# Refining a minibinder against N-(5'-phosphoribosyl)anthranilate isomerase

The target is N-(5'-phosphoribosyl)anthranilate isomerase from Sphingobacteriaceae, an enzyme of tryptophan biosynthesis. Its binding site combines helical residues between Met63 and Gln72 and between Arg90 and Met99 with the loop from Gln100 to Glu102. Here the nonpolar Met63, Ile71, Phe95 and Met99 lie alongside the acidic Asp64 and Asp68 and the basic Arg90 and Lys94.

Target sequence: MILKVCGMREPDNIRELVELQPDYIGFIFYPHSSRFAGKLDLTTIGQIPAHVKKTGVFVDEAMDTMADEVIQYNLDAIQLHGSESPEFCRSFKKFLHNMQTEKHVELIKAFGIHEGFDFTALDAYEDFVDYFLFDTSTAGHGGSGQTFDWNILQHYHGTKQYFLSGGLSPDNIDAVRSLKDVRLHGLDLNSKYEHEPALKDIDKIRETFDKIRALRIKK

Starting binder: SLAEYLNKARASGNEEDFLIVLTYSFFYRLYLHLKENIQDTSEAIAGIYRDALYEKYLAVRDKFS

The binder has 65 residues and meets the site mainly through its second helix. Each round mutates the parent, meaning the best design so far, and is compared with it. All structures and outcomes here are computed predictions, untested by experiment.

## Round 1: L22A + F27Y

The binder's Leu22 rests against the target's Met63, Asp64 and Phe95, while Phe27, also in helix 2, lies on Met99 and Gln100. With L22A + F27Y in place, predicted binding falls sharply, and the starting design remains the parent.

No reliable complex emerges, so there are no new contacts to inspect. Alanine probably leaves a gap where leucine covered nonpolar surface, although the added hydroxyl at position 27 may also contribute.

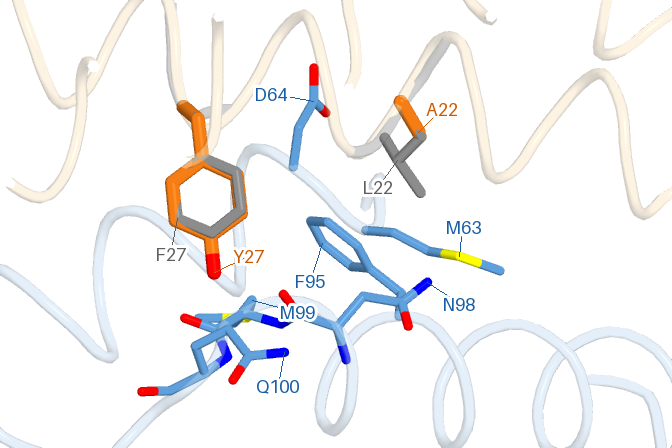
L22A + F27Y overlaid on the parent's pose near the target's Met63, Phe95 and Met99, with old side chains gray, new ones orange and target residues blue. Each close-up shows one of several predicted models, with close polar atoms joined by dashes; the text follows the consensus of the predictions, so the two can differ.

## Round 2: R29Q + Y49I

The binder's Arg29 forms a salt bridge with the target's Asp68, and Tyr49 in helix 3 leans on the target's Gln100. Should R29Q + Y49I be made, recognition of the target is expected to deteriorate severely. The parent stays.

The variant cannot be placed with confidence. Glutamine lacks the charge for a salt bridge and isoleucine lacks tyrosine's reach, so either loss could be responsible.

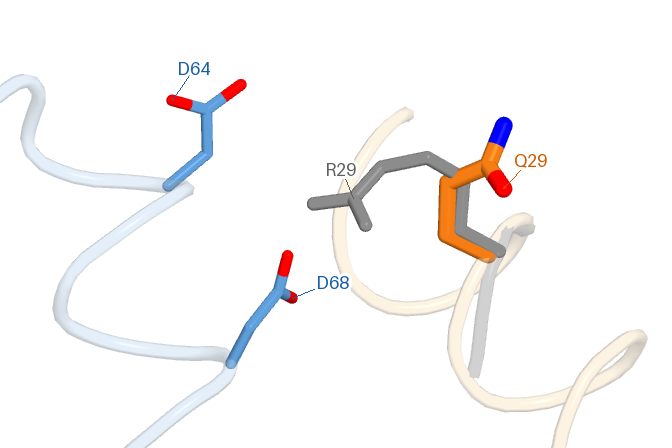
R29Q overlaid on the parent's pose, beside the target's Asp64 and Asp68.

## Round 3: F27Y + R29H

This pair alters the binder's Phe27, which touches the target's Met99 and Gln100, and Arg29, the partner of Asp68. The F27Y + R29H change seems to hurt predicted binding badly and is dropped.

The binding position is again uncertain. Histidine is shorter than arginine and mostly uncharged, so a lost salt bridge is a plausible cause shared with round 2. Neither round tests position 29 alone.

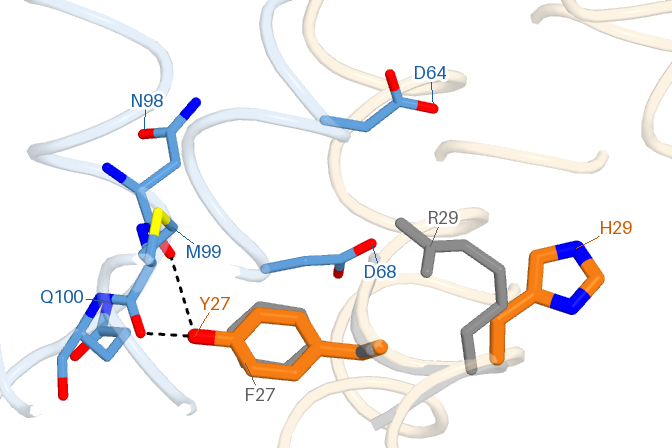
F27Y + R29H with the target's Asp68, Met99 and Gln100.

## Round 4: L19P + F27I

The binder's Leu19 lies against the target's Lys94 and Phe95, two helical turns from the contact of Phe27 with Met99 and Gln100. The computed effect of L19P + F27I on binding is strongly detrimental, so the parent is kept.

No dependable pose results. Proline cannot donate a backbone hydrogen bond and may distort the main binding helix, while isoleucine removes a flat aromatic surface.

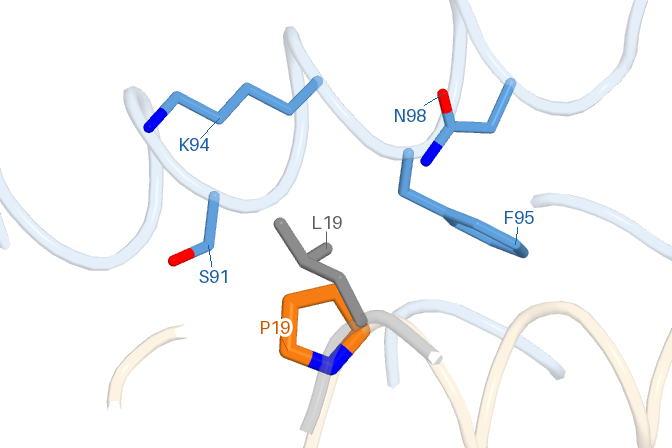
L19P overlaid on the parent's pose, near the target's Lys94 and Phe95.

## Round 5: L22N + F27W

The binder's Leu22, against the target's Met63, Asp64 and Phe95, becomes polar, and Phe27, against Met99 and Gln100, gains a larger ring system. L22N + F27W, when placed in the parent, shifts modelled binding very unfavorably and is discarded.

The complex is too uncertain to interpret. Asparagine likely suits the methionine and phenylalanine poorly, and tryptophan may crowd its neighbors.

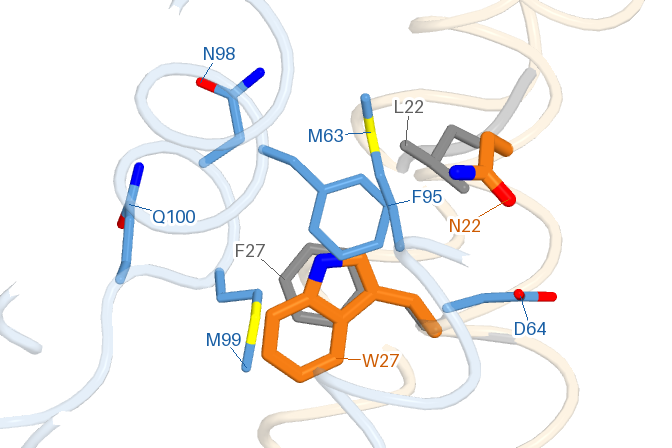
L22N + F27W with the target's Met63, Phe95, Met99 and Gln100.

## Round 6: L6P + F26K

The binder's Leu6 in helix 1 only grazes the target's Asp64, whereas Phe26 nestles among Ala67, Ile71, Phe95 and Met99. With L6P + F26K in place, predicted binding drops steeply. The starting design is still the parent.

No convincing arrangement is found. Lysine would bring a charge into a hydrophobic patch, and proline could disrupt helix 1. Either might be enough.

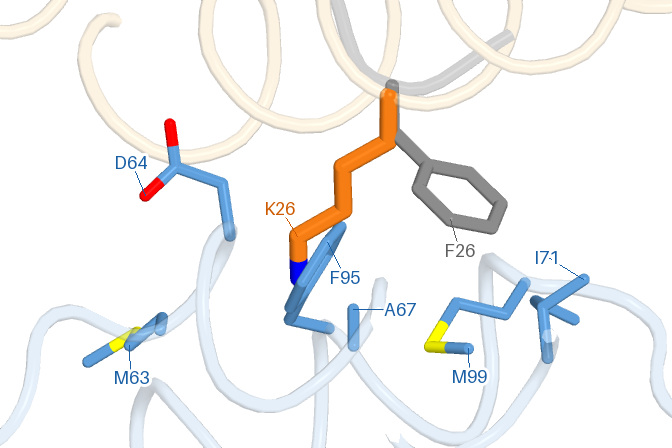
F26K overlaid on the parent's pose, among the target's Ala67, Ile71, Phe95 and Met99.

## Round 7: S25R + F26Y

The binder's Ser25 has no lasting contact with the target, while its neighbor Phe26 covers Ala67, Ile71, Phe95 and Met99. Should S25R + F26Y be made, recognition of the target is predicted to improve. This variant becomes the parent.

Arg25 forms a salt bridge with the target's Asp68, lies against Asp64 and hydrogen-bonds to its backbone. Tyr26 keeps Ile71, Phe95 and Met99, though not Ala67. Elsewhere, the binder's Leu6 settles onto Asp64, Arg10 forms a salt bridge with it, and Arg29 packs against Asp68. Thr23 loses its hydrogen bond to the target's Asn98.

A long, positive side chain reaching the acidic pair is an attractive explanation, but tyrosine may share the credit.

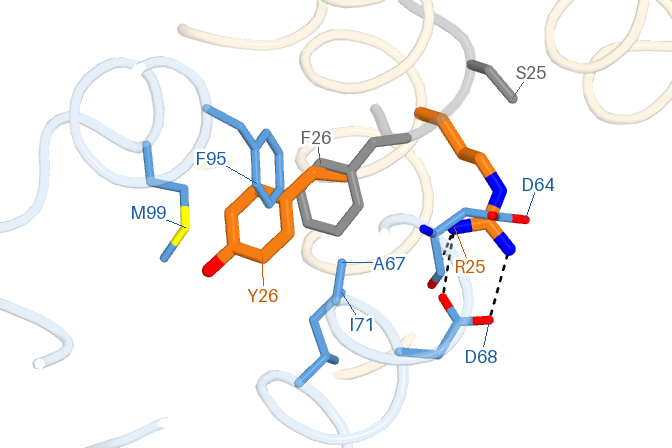
S25R + F26Y with the target's Asp64, Asp68, Ile71, Phe95 and Met99.

## Round 8: L19I + T23S

The binder's Leu19 contacts the target's Lys94 and Phe95, and Thr23 rests on Asn98. The L19I + T23S change seems to hurt greatly in the prediction, leaving the round 7 parent in place.

These conservative substitutions yield no trustworthy pose. Isoleucine branches nearer the backbone than leucine, and serine lacks threonine's methyl group, so exact shape may matter here.

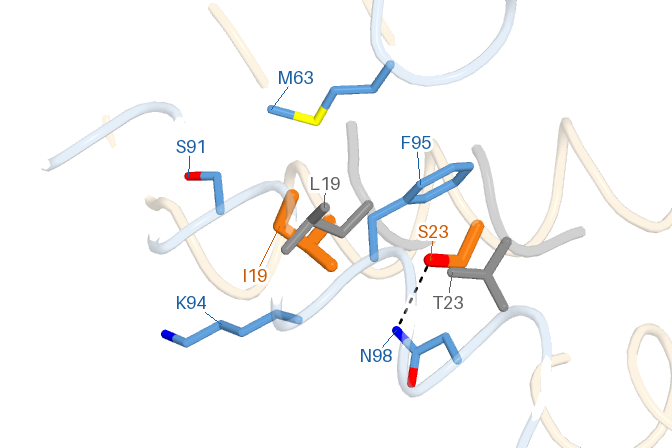
L19I + T23S with the target's Lys94, Phe95 and Asn98.

## Round 9: E15Y + L22M

The binder's Glu15 forms salt bridges with the target's Arg90 and Lys94 and a hydrogen bond with Ser91. Leu22 sits on Met63, Asp64 and Phe95. The predicted effect of E15Y + L22M on binding is highly detrimental, and the parent is retained.

The variant finds no reliable position. Tyrosine cannot supply the negative charge that complements the basic pair, and methionine, though hydrophobic, may fit less snugly than leucine.

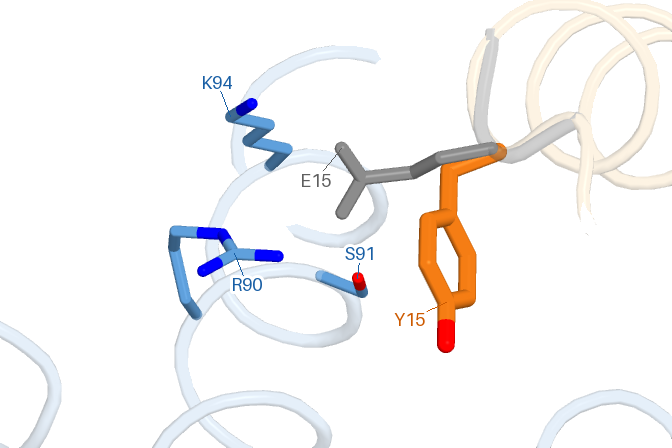
E15Y overlaid on the parent's pose, beside the target's Arg90, Ser91 and Lys94.

## Round 10: T23H + R25Y

The binder's Thr23 touches the target's Asn98, and Arg25 engages Asp64 and Asp68. T23H + R25Y, when placed in the parent, shifts computed binding far in the unfavorable direction and is not kept.

Without a credible pose, the cause is open. Tyrosine removes a positive charge facing the aspartates, and histidine may be too bulky for threonine's place.

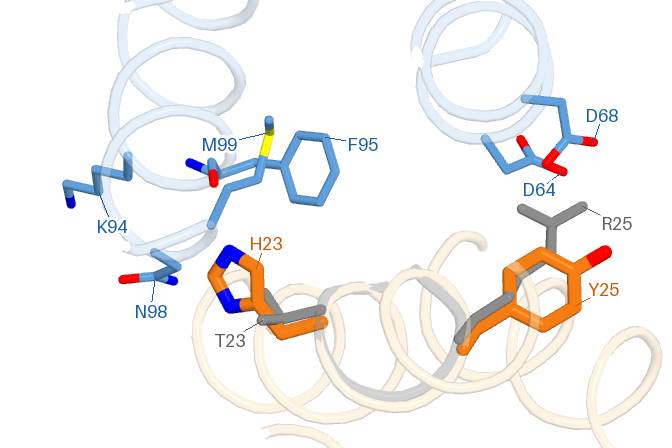
T23H + R25Y overlaid on the parent's pose, near the target's Asp64, Asp68 and Asn98.

## Round 11: A52G + Y57F

The binder's Ala52 lies in a loop and Tyr57 in helix 4, and neither makes steady contact with the target. With A52G + Y57F in place, predicted binding rises. The new parent carries both, along with S25R + F26Y.

The new residues also stay off the target. However, the binder's Glu43 now packs against and hydrogen-bonds to the target's Thr101, and Arg50 hydrogen-bonds to the backbone of Gln100. A more flexible loop or altered internal packing might reposition these residues, but the contacts do not reveal how, or which mutation matters.

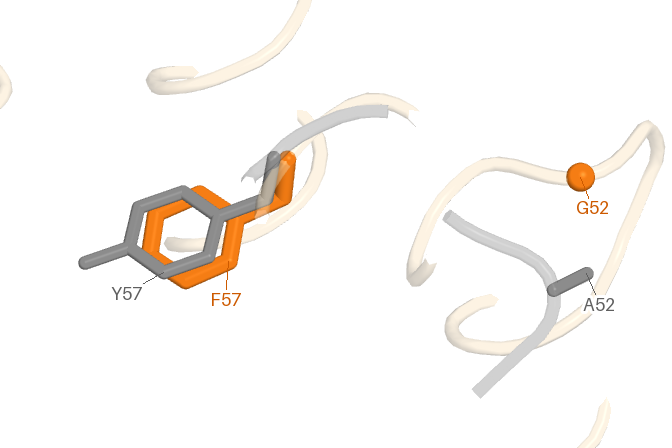
A52G + Y57F with the old binder overlaid on the new pose and no target residue near enough to draw.

## Round 12: E15Q + R25E

The binder's Glu15 faces the target's Arg90, Ser91 and Lys94, while Arg25 faces Asp64 and Asp68. Should E15Q + R25E be made, recognition of the target is expected to deteriorate drastically. The round 11 parent stands.

No pose is well supported. Glutamine neutralizes one charge pairing and glutamate turns another into likely repulsion, so both may contribute.

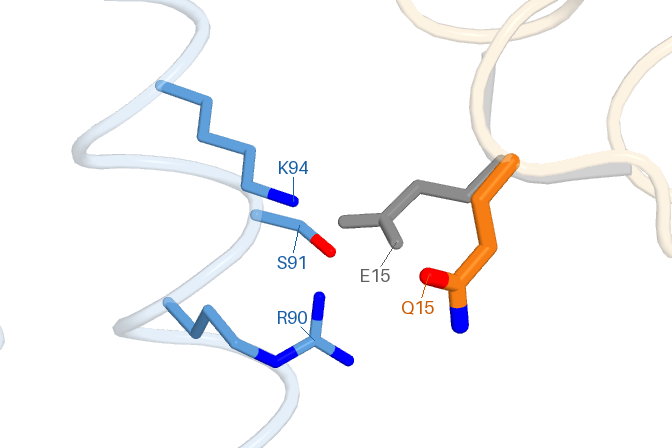
E15Q overlaid on the parent's pose, beside the target's Arg90, Ser91 and Lys94.

## Round 13: F27H + R50K

The binder's Phe27 now lies on the target's Met99 and Thr101, and Arg50, in a loop, hydrogen-bonds to the backbone of Asn98 and Gln100. The F27H + R50K change seems to do little to predicted binding, so the parent is unchanged.

His27 retains only Met99, Lys50 merely brushes Gln100, and the binder's Glu43 stops packing against Thr101. These losses cost little, suggesting that this edge of the interface is forgiving.

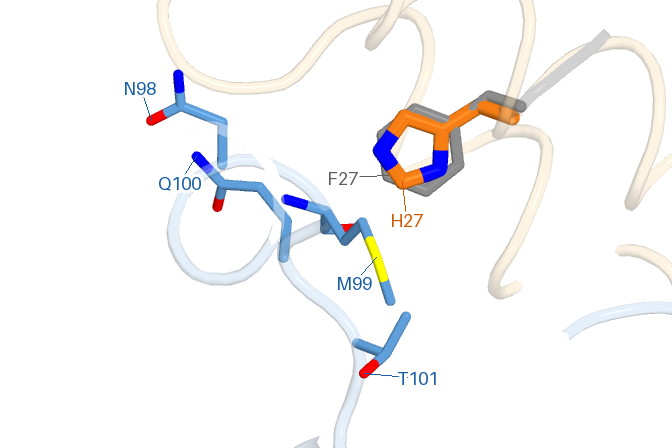
F27H with the target's Asn98, Met99, Gln100 and Thr101.

## Round 14: F27Y + L30F

The binder's Phe27 contacts the target's Met99 and Thr101, and Leu30 contacts Ile71. The modelled effect of F27Y + L30F on binding is roughly neutral, and neither mutation is carried forward.

Tyr27 keeps Met99, loses Thr101 and hydrogen-bonds to the backbone of Asn98, while Phe30 still covers Ile71. The binder's Thr23 regains its hydrogen bond to Asn98, but Arg50 loses the one to Gln100. Gains and losses may cancel. Tolerance of Tyr27 here points toward L22A and R29H as the culprits in rounds 1 and 3, although the parent was different then.

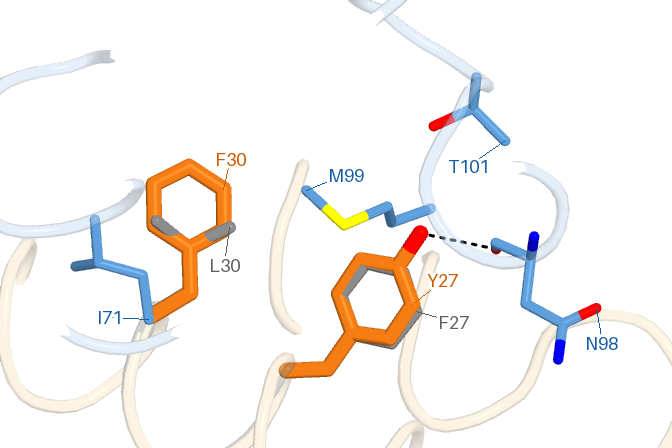
F27Y + L30F with the target's Ile71, Asn98, Met99 and Thr101.

## Round 15: R25S + F64Y

The binder's Arg25, engaged with the target's Asp64 and Asp68, returns to serine. The binder's own Phe64, in helix 4, has no persistent target contact. R25S + F64Y, when placed in the parent, shifts predicted binding unfavorably, and the parent is kept.

Neither Ser25 nor Tyr64 holds a contact with the target. Losing arginine's interactions is the likeliest cause, though round 11 shows that distant mutations can matter too.

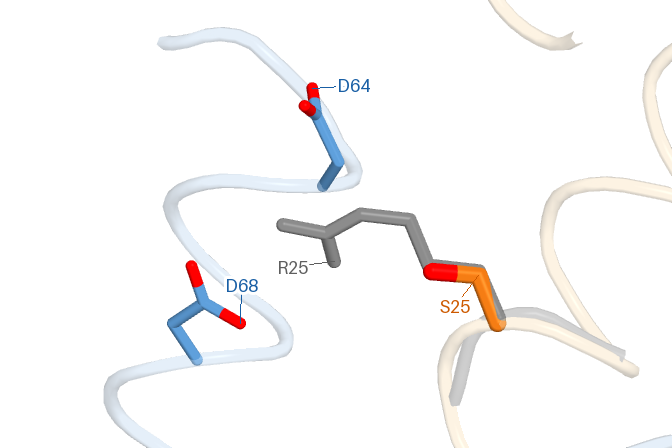
R25S with the target's Asp64 and Asp68.

## The final design

The best design comes from round 11 and carries S25R + F26Y + A52G + Y57F. It is predicted to bind far better than the start, with a confidently modelled interface.

Final binder: SLAEYLNKARASGNEEDFLIVLTYRYFYRLYLHLKENIQDTSEAIAGIYRDGLYEKFLAVRDKFS

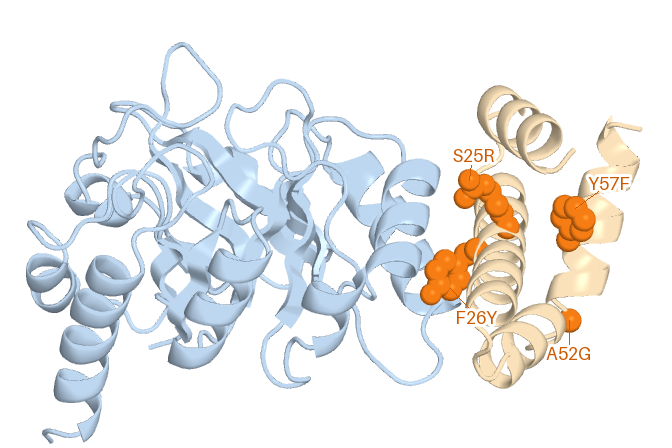
The whole final complex, with the target pale blue, the binder pale orange and side chains that differ from the start as orange spheres.

## What this target wants from a binder

The predictions favor an intact helix 2 that presents a hydrophobic face with matching charges on either side. Leucines at binder positions 19 and 22 and an aromatic ring at 26 cover the target's Met63, Ile71, Phe95 and Met99, with a compact threonine at 23 against Asn98. Glutamate at 15 complements the target's Arg90 and Lys94. Arginines at 25 and 29 meet Asp68, and those at 10 and 25 engage Asp64.

The periphery appears more tolerant: position 27 accepts phenylalanine, tyrosine or histidine, position 30 leucine or phenylalanine, and position 50 arginine or lysine. Away from the interface, Gly52 and Phe57 are favored together.

The predictions argue against removing or reversing the paired charges, reshaping the central leucines, putting charge into the hydrophobic patch, or introducing helical prolines. Because every mutation was tested with a partner, these preferences for individual positions remain inferences.